Designing a minibinder for Sjogrens syndrome scleroderma autoantigen 1

How does a small protein hold on to a surface that mixes greasy side chains, exposed backbone and positive charge? That is the problem posed by this site on Sjogrens syndrome scleroderma autoantigen 1, which spans a helix, a strand and neighboring loops. Nonpolar groups need partners of matching shape, while polar groups need compensation for any water they give up. All structures and binding outcomes described here are inferred by computation, and none is measured.

Target sequence: MEAEVDPVKKMAELIKAGAVMLAETCPYPGCGLPLFRLKTGEVVCPVHGRVYLVKTEEEARAVKTSVSLAMTLDRIEERALMEMNAMLSERGEIDPTELIRWLEVVERVRRIKSVIASRPSSTK

Starting binder sequence: QSAAERRRLRRHIRRLRRYLRAIDAGGAGGVPRNDWGAIVDYSNYSPEKARRTRRQILEMIAILEAQ

Predicted complex (target, then binder):
């Protein structure tokens, strides 16, 4: 049959990489694996990848807005790269106006991501 | 396998055993907040969830000890 990834082996690998196990578990239906916080601050499920945690309705509302924007920005950047790759793969001349517009999209996405990532939390 | 890696491995196993004690205590024991591991609060665990998480932790320890 198919080879299945052993979730516990993945969890042990996360521990070895310095991740910390959390009490919260993966919200994916049927999963229930414990979540792990990476050294980068990201929270992941061993199987499903990045997960966002919230503790209150106010935190949920703020995180939901930020997560939705970050997820949308990631999707926009991915689409822009796919479109530019498609242009480069087609016969004929590239339309430089359209290419420049996609490059501008990527630049703006990365600038916004930088702003999101620079939230003040580094002072202790 | 270096000495630094063995020390790191032992530290991971100690942390996993702290999680086991927190589950067995049924409370908010666990990793301090400043370790970026957040508060480990098992007080809301059902008995089934506690058993499952305990088993997973024991399996992780076994994997790490077999290195």

The 67-residue binder meets the site with two helices and the long loop between them. On helix 1, His12 and Leu16 lie against target Ile15, and Tyr19 against target Met21. The loop brings Trp36 to target Arg37, and Tyr42 and Tyr45 to target Ala23. Helix 2 reaches target Thr25 and Met21 and runs along the target helix from Val8 to Lys16.

Each trial edits the working design, meaning the best binder so far, and is compared with it. Edits always refer to binder positions.

Trial 1. Would E5K, K49E and I57V together tighten or loosen the grip on the target? Prediction: Loosen it greatly. In helix 2 of the working design, Lys49 hydrogen-bonds to target Thr25 and Ile57 rests against target Met21, while Glu5 in helix 1 has no lasting partner. The edits reverse two charges and shorten a nonpolar side chain. The variant cannot be placed reliably on the target, so its contacts are unknown, and no single edit can be blamed. All three are dropped.

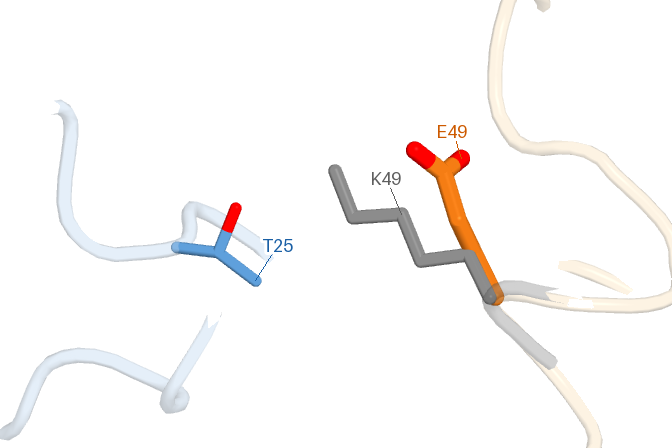
K49E is overlaid on the earlier pose near target Thr25, with the old side chain gray, the new one orange and target residues blue. In every panel, a dashed line is a polar contact in that particular model; the text goes by what most predictions agree on, which may be fewer bonds.

Trial 2. Can E5K, L16I and Y19L be regarded as beneficial for engagement of the target? Prediction: No, the set is strongly detrimental. All three sit in helix 1, where Leu16 touches target Ile15 and Tyr19 hydrogen-bonds to the backbone of target Met21. Leucine has no hydroxyl for that bond, and isoleucine moves the branch at position 16 toward the backbone. Either change may help explain why no dependable complex emerges. The starting design stays.

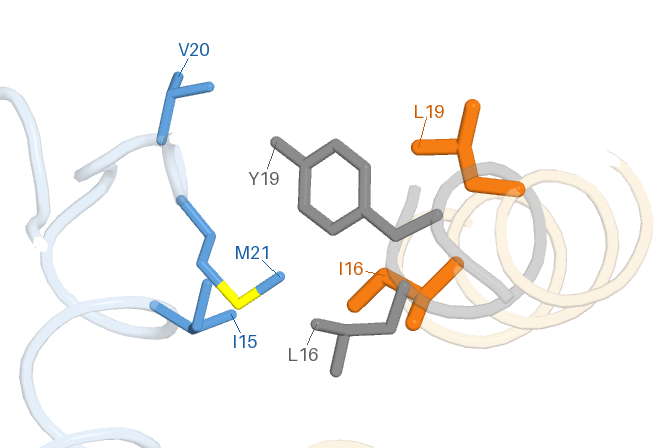
Y19L and L16I appear on the earlier pose with target Ile15, Val20 and Met21.

Trial 3. What is the verdict on E5R, H12I and V40P: tighter, looser, or same binding? Prediction: Much looser. Binder His12 hydrogen-bonds to the backbone of target Ile15, which an isoleucine side chain cannot do. Binder Val40 only grazes target Met21 and Ala23, but proline restricts the backbone and could reshape the loop. These explanations are tentative because the variant's position is uncertain. The edits are discarded.

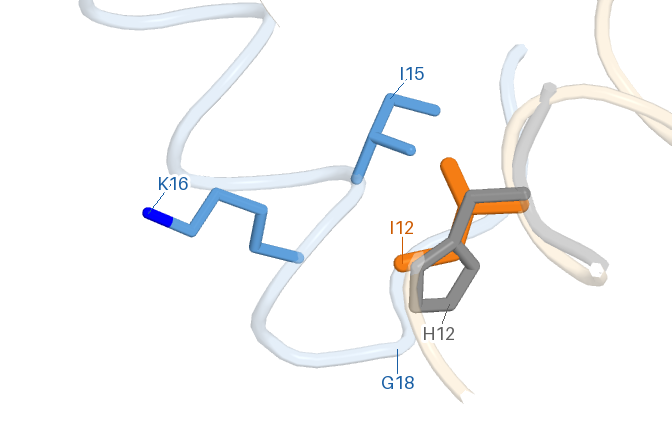
H12I is laid onto the earlier pose beside target Ile15, Lys16 and Gly18.

Trial 4. Would H12E tighten or loosen the grip? Prediction: Neither, likely. Binder Glu12 still touches target Ile15 but loses the histidine's backbone hydrogen bond. Elsewhere, binder Leu16 loses contact with target Ile15, binder Ile39 gains a backbone-to-backbone hydrogen bond with target Ala23, and binder Leu64 reaches target Ala12. The gains and losses may cancel. The working design keeps His12.

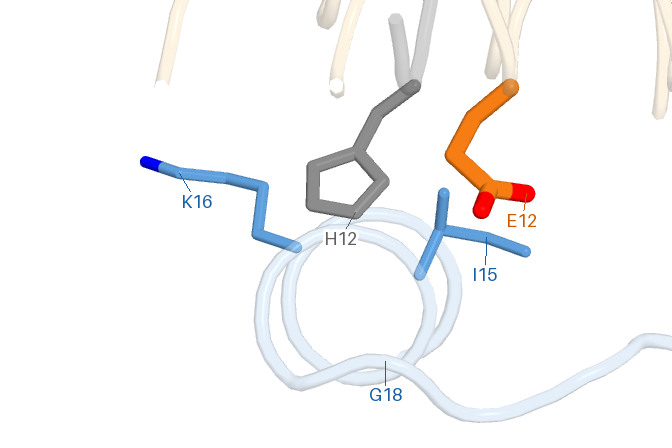
H12E is shown with target Ile15, Lys16 and Gly18.

Trial 5. Can M60W be regarded as beneficial for engaging the target? Prediction: No, it is highly detrimental. Met60 in binder helix 2 fits against Met11 and Ala12 of the target helix. Methionine is slender and flexible, whereas tryptophan carries a broad, rigid ring system that probably needs more room than these helices allow. No trustworthy bound arrangement results, and Met60 stays.

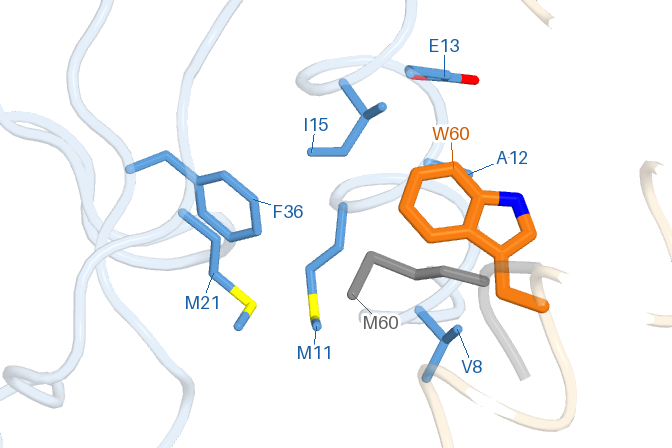
M60W is superimposed on the earlier pose among target Val8, Met11, Ala12, Ile15, Met21 and Phe36.

Trial 6. Does I63A give tighter, looser, or the same binding? Prediction: Far looser. Ile63, near the end of binder helix 2, covers target Val8, Lys9 and Ala12. Alanine suits a helix well but offers only a methyl group, so lost nonpolar contact is a plausible cause, although the variant's placement is too uncertain to confirm it. Ile63 is retained.

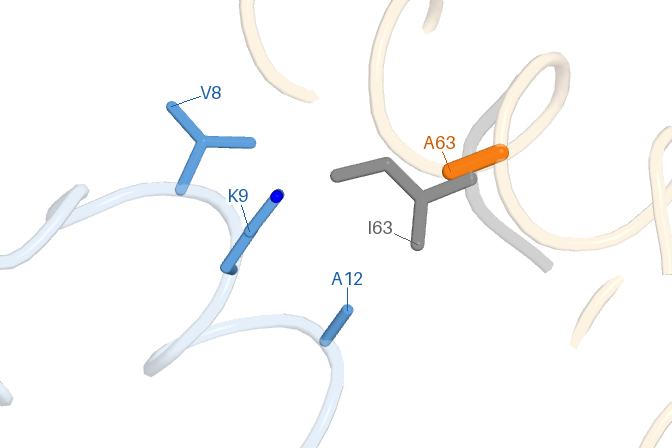
I63A is drawn on the earlier pose with target Val8, Lys9 and Ala12.

Trial 7. Would H12D, W36Y and V40Y tighten or loosen the hold on the target? Prediction: Loosen it sharply. In the binder loop, Trp36 lies against target Arg37 and hydrogen-bonds to it through its own backbone. The set shrinks that ring, enlarges the lightly engaged binder Val40, and removes the side-chain donor facing target Ile15. With no credible model of the new complex, these effects cannot be separated. None of the edits is kept.

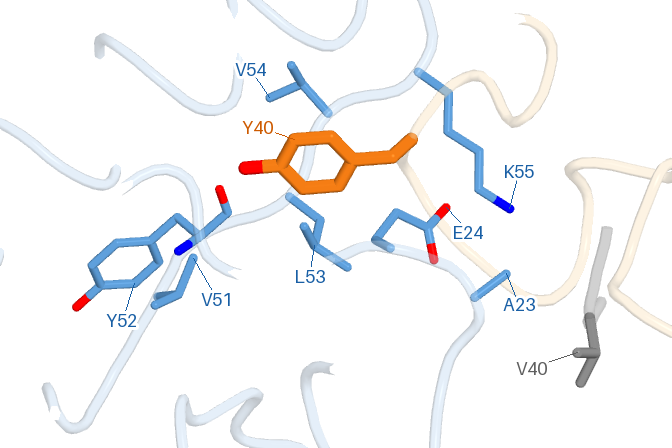
V40Y is overlaid on the earlier pose near target Ala23, Glu24 and Val51 through Lys55.

Trial 8. Can L16M, Y19R and I63K be considered beneficial for engagement? Prediction: No, together they are very detrimental. Binder Leu16 and Tyr19 meet target Ile15 and Met21, and binder Ile63 meets the target helix. Two of the edits put positive charge against largely nonpolar surface, with binder Lys63 also likely to lie near target Lys9. That mismatch could explain the result, but the new contacts are unresolved. The working design is unchanged.

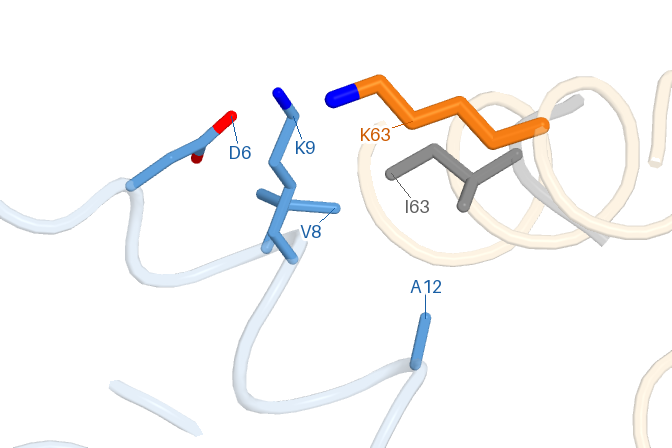
I63K appears on the earlier pose beside target Asp6, Val8, Lys9 and Ala12.

Trial 9. What is the verdict on Y42M, K49L and I63E: tighter, looser, or the same? Prediction: Much looser. The binder gives up a loop aromatic against target Ala23, the amine that bonds to target Thr25, and the isoleucine over target Val8, Lys9 and Ala12. Glutamate could in principle pair with that target lysine, yet no convincing complex forms. Any such attraction appears insufficient in this combination, which is dropped.

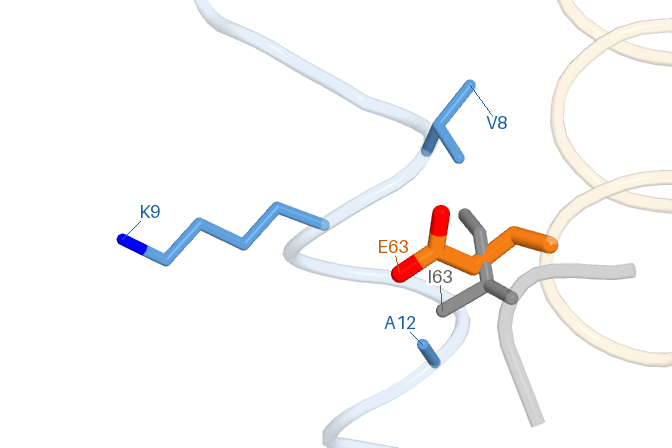
I63E is shown with target Val8, Lys9 and Ala12.

Trial 10. Would H12R, Y19M and W36Y tighten or loosen the grip? Prediction: Loosen it greatly. Arginine could still donate a hydrogen bond to the backbone of target Ile15. However, methionine cannot reproduce the bond from binder Tyr19 to target Met21, and tyrosine offers target Arg37 a smaller ring than tryptophan does. The variant has no well-defined position, leaving each edit's share unknown. The starting design stands.

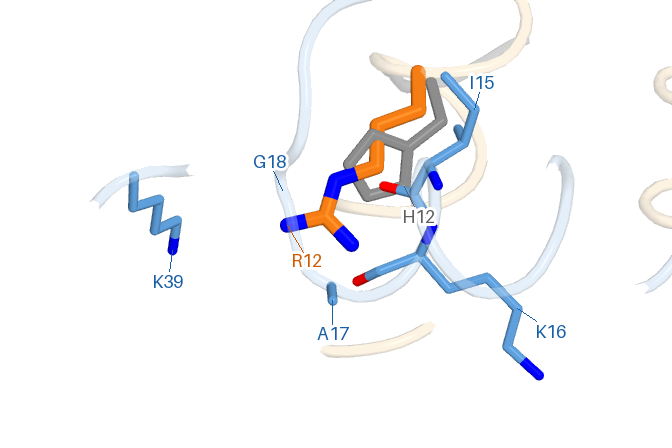
H12R is laid onto the earlier pose near target Ile15 through Gly18 and Lys39.

Trial 11. Can H12A, I63Y and L64E be regarded as beneficial for engagement? Prediction: No, they are strongly detrimental as a group. Alanine removes the side chain that bonds to target Ile15, and tyrosine brings a large ring to the spot facing target Val8, Lys9 and Ala12. Binder Leu64, which leans on target Lys16, becomes charged. Disturbed packing may outweigh any new attraction, though no reliable structure is available to show it. The edits are set aside.

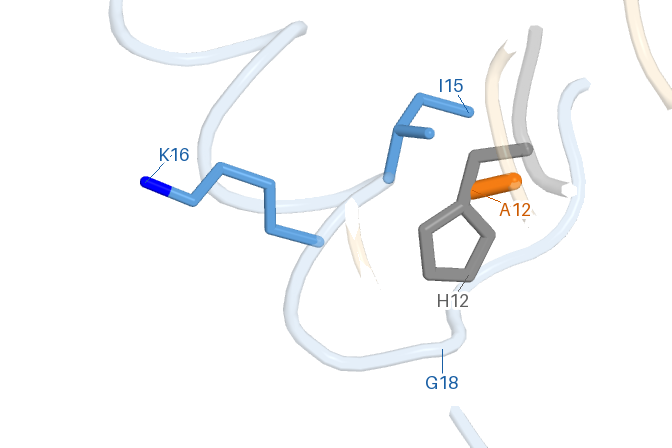
H12A is drawn on the earlier pose with target Ile15, Lys16 and Gly18.

Trial 12. Do E5D, H12Y and I57Y give tighter, looser, or the same binding? Prediction: Far looser. Larger rings replace the side chains facing target Ile15 and Met21, and aspartate is less suited to helix 1 than glutamate. Crowding or a less stable binder helix might be responsible, but how the variant would sit remains unclear. Nothing is carried forward.

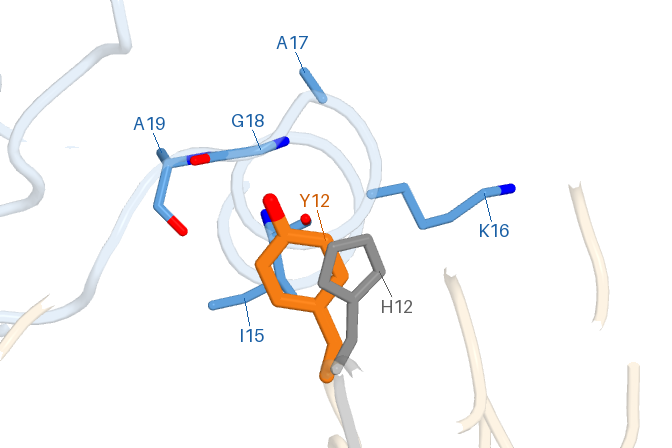
H12Y is superimposed on the earlier pose beside target Ile15 through Ala19.

Trial 13. Would I57L tighten or loosen the grip? Prediction: Loosen it, by a wide margin. Ile57 in binder helix 2 presses against target Met21. Leucine has the same size and similar greasiness but branches one carbon farther out, and with it the binder finds no dependable placement. This suggests that shape matters here, although the contacts alone do not explain so large a loss. Ile57 stays.

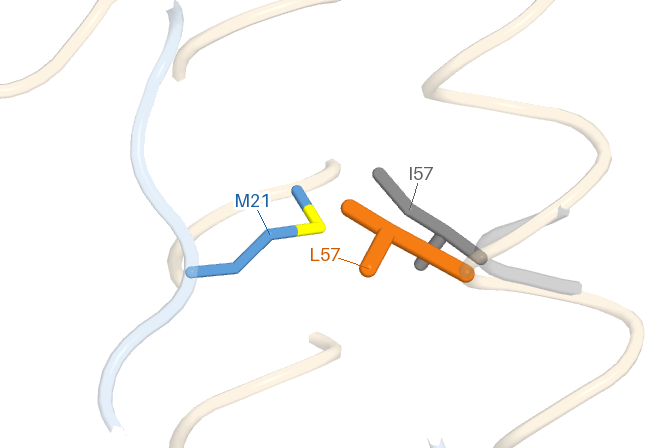
I57L is overlaid on the earlier pose next to target Met21.

Trial 14. Can Q56Y be regarded as beneficial for engagement of the target? Prediction: Yes, it is highly beneficial. Gln56 in binder helix 2 touches only target Met11. Tyr56 keeps that contact and extends to target Val8, Leu33 and Pro34. Its ring appears to bridge nonpolar surface on the target helix and a nearby loop, which a smaller, polar glutamine covers poorly. As the only edit, Q56Y earns the credit and enters the working design.

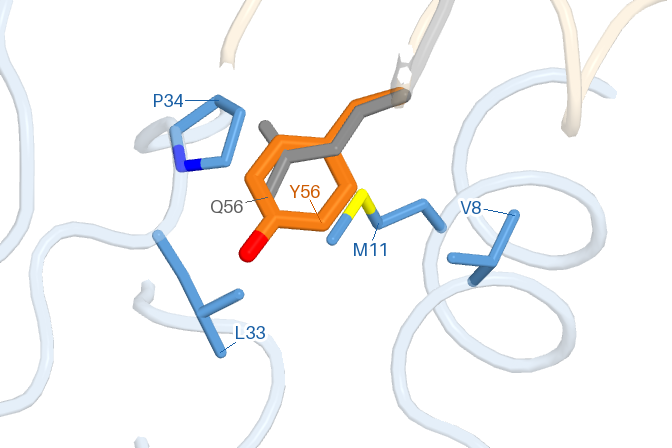
Q56Y is shown among target Val8, Met11, Leu33 and Pro34.

Trial 15. What is the verdict on N34L, R52A and M60L: tighter, looser, or the same? Prediction: Much looser. Asn34 in the binder loop and Arg52 in helix 2 merely brush target Val20 and Gly32, respectively, while binder Met60 sits against target Met11 and Ala12. Branched leucine may fit where methionine does no better than tryptophan did in trial 5. The new complex is unresolved, however, and the other edits could contribute. The working design remains the start plus Q56Y.

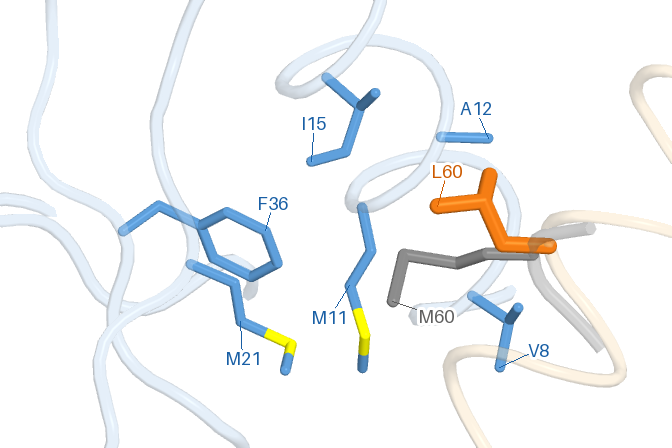
M60L appears on the earlier pose among target Val8, Met11, Ala12, Ile15, Met21 and Phe36.

Trial 16. Would H12R, A38E and Y42F tighten or loosen the grip? Prediction: Tighten it. Binder Arg12 keeps the histidine's hydrogen bond to the backbone of target Ile15 and also bonds to the backbone of target Lys16, as suits a long side chain rich in donors. In the binder loop, Ala38 has no lasting partner, whereas Glu38 forms a salt bridge with target Arg37. Removing the hydroxyl at binder position 42 accompanies a shift from target Ala23 to Met21. Binder Trp36 also gains contact with target Val20, and binder Gln67 with target Lys16. The credit belongs to the set, especially as H12R also appears in the losing trial 10. All three edits are kept.

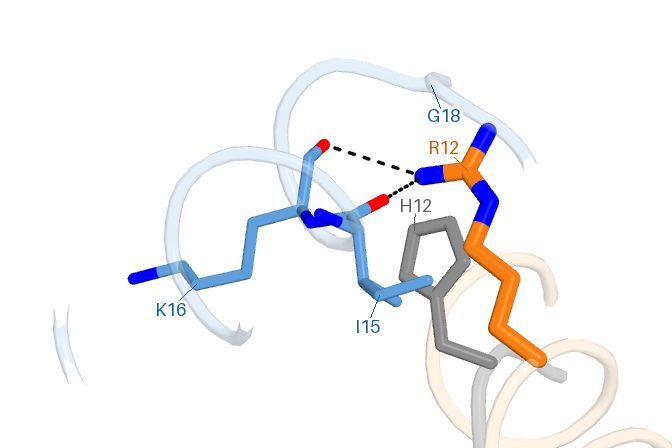
H12R is shown with target Ile15, Lys16 and Gly18.

Trial 17. Can E59Q be considered beneficial for engagement? Prediction: No, it is essentially inconsequential. Glu59 in binder helix 2 touches target Val8, and so does Gln59. The two are similar in size, and a contact with valine probably depends little on charge. The working design keeps Glu59.

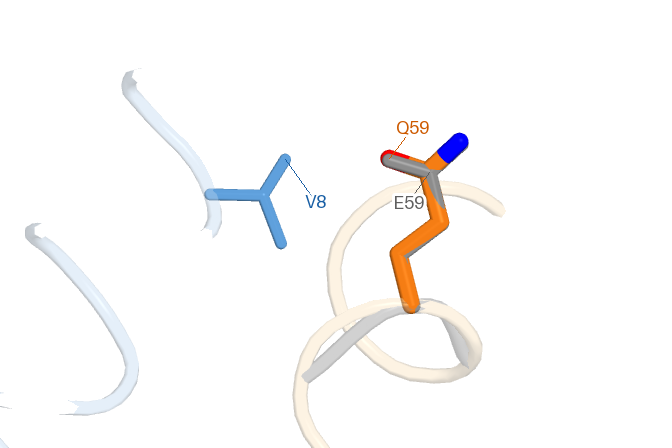
E59Q is shown beside target Val8, with the old binder laid onto the new pose.

The best design overall comes from trial 16. It carries H12R, A38E, Y42F and Q56Y, has a confidently modelled interface, and is predicted to bind far better than the start.

Final binder sequence: QSAAERRRLRRRIRRLRRYLRAIDAGGAGGVPRNDWGEIVDFSNYSPEKARRTRRYILEMIAILEAQ

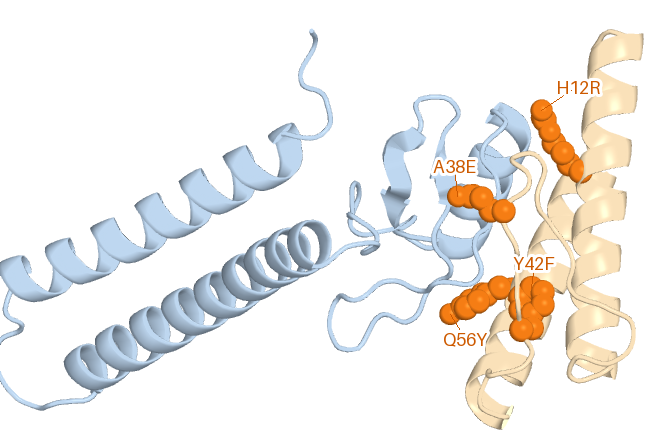
The final complex shows the target in pale blue, the binder in pale orange, and the side chains changed from the start as orange spheres.

What does this target want from a binder? The predictions favor a closely fitted nonpolar face on helix 2. This means an aromatic Tyr56 spanning target Val8, Met11, Leu33 and Pro34, a beta-branched Ile57 against target Met21, a flexible Met60 against target Met11 and Phe36, and Ile63 over target Val8, Lys9 and Ala12. Single edits support each of these choices.

Around that face, the predictions favor a combination of a long hydrogen-bond donor at binder position 12, an acid at 38 opposite target Arg37, and a nonpolar ring at 42. The modelled interface also uses binder Tyr19 against target Met21, binder Trp36 across target Val20 and Arg37 through Lys39, and binder Tyr45 bonded to the backbone of target Ala23, though none of these is tested alone.

The predictions show little preference between acid and amide at binder position 59. They argue against a bulky ring at 60, a shortened side chain at 63, and even a change of branching at 57. Charged or aromatic residues at 63 also look risky, although that evidence comes only from combined edits.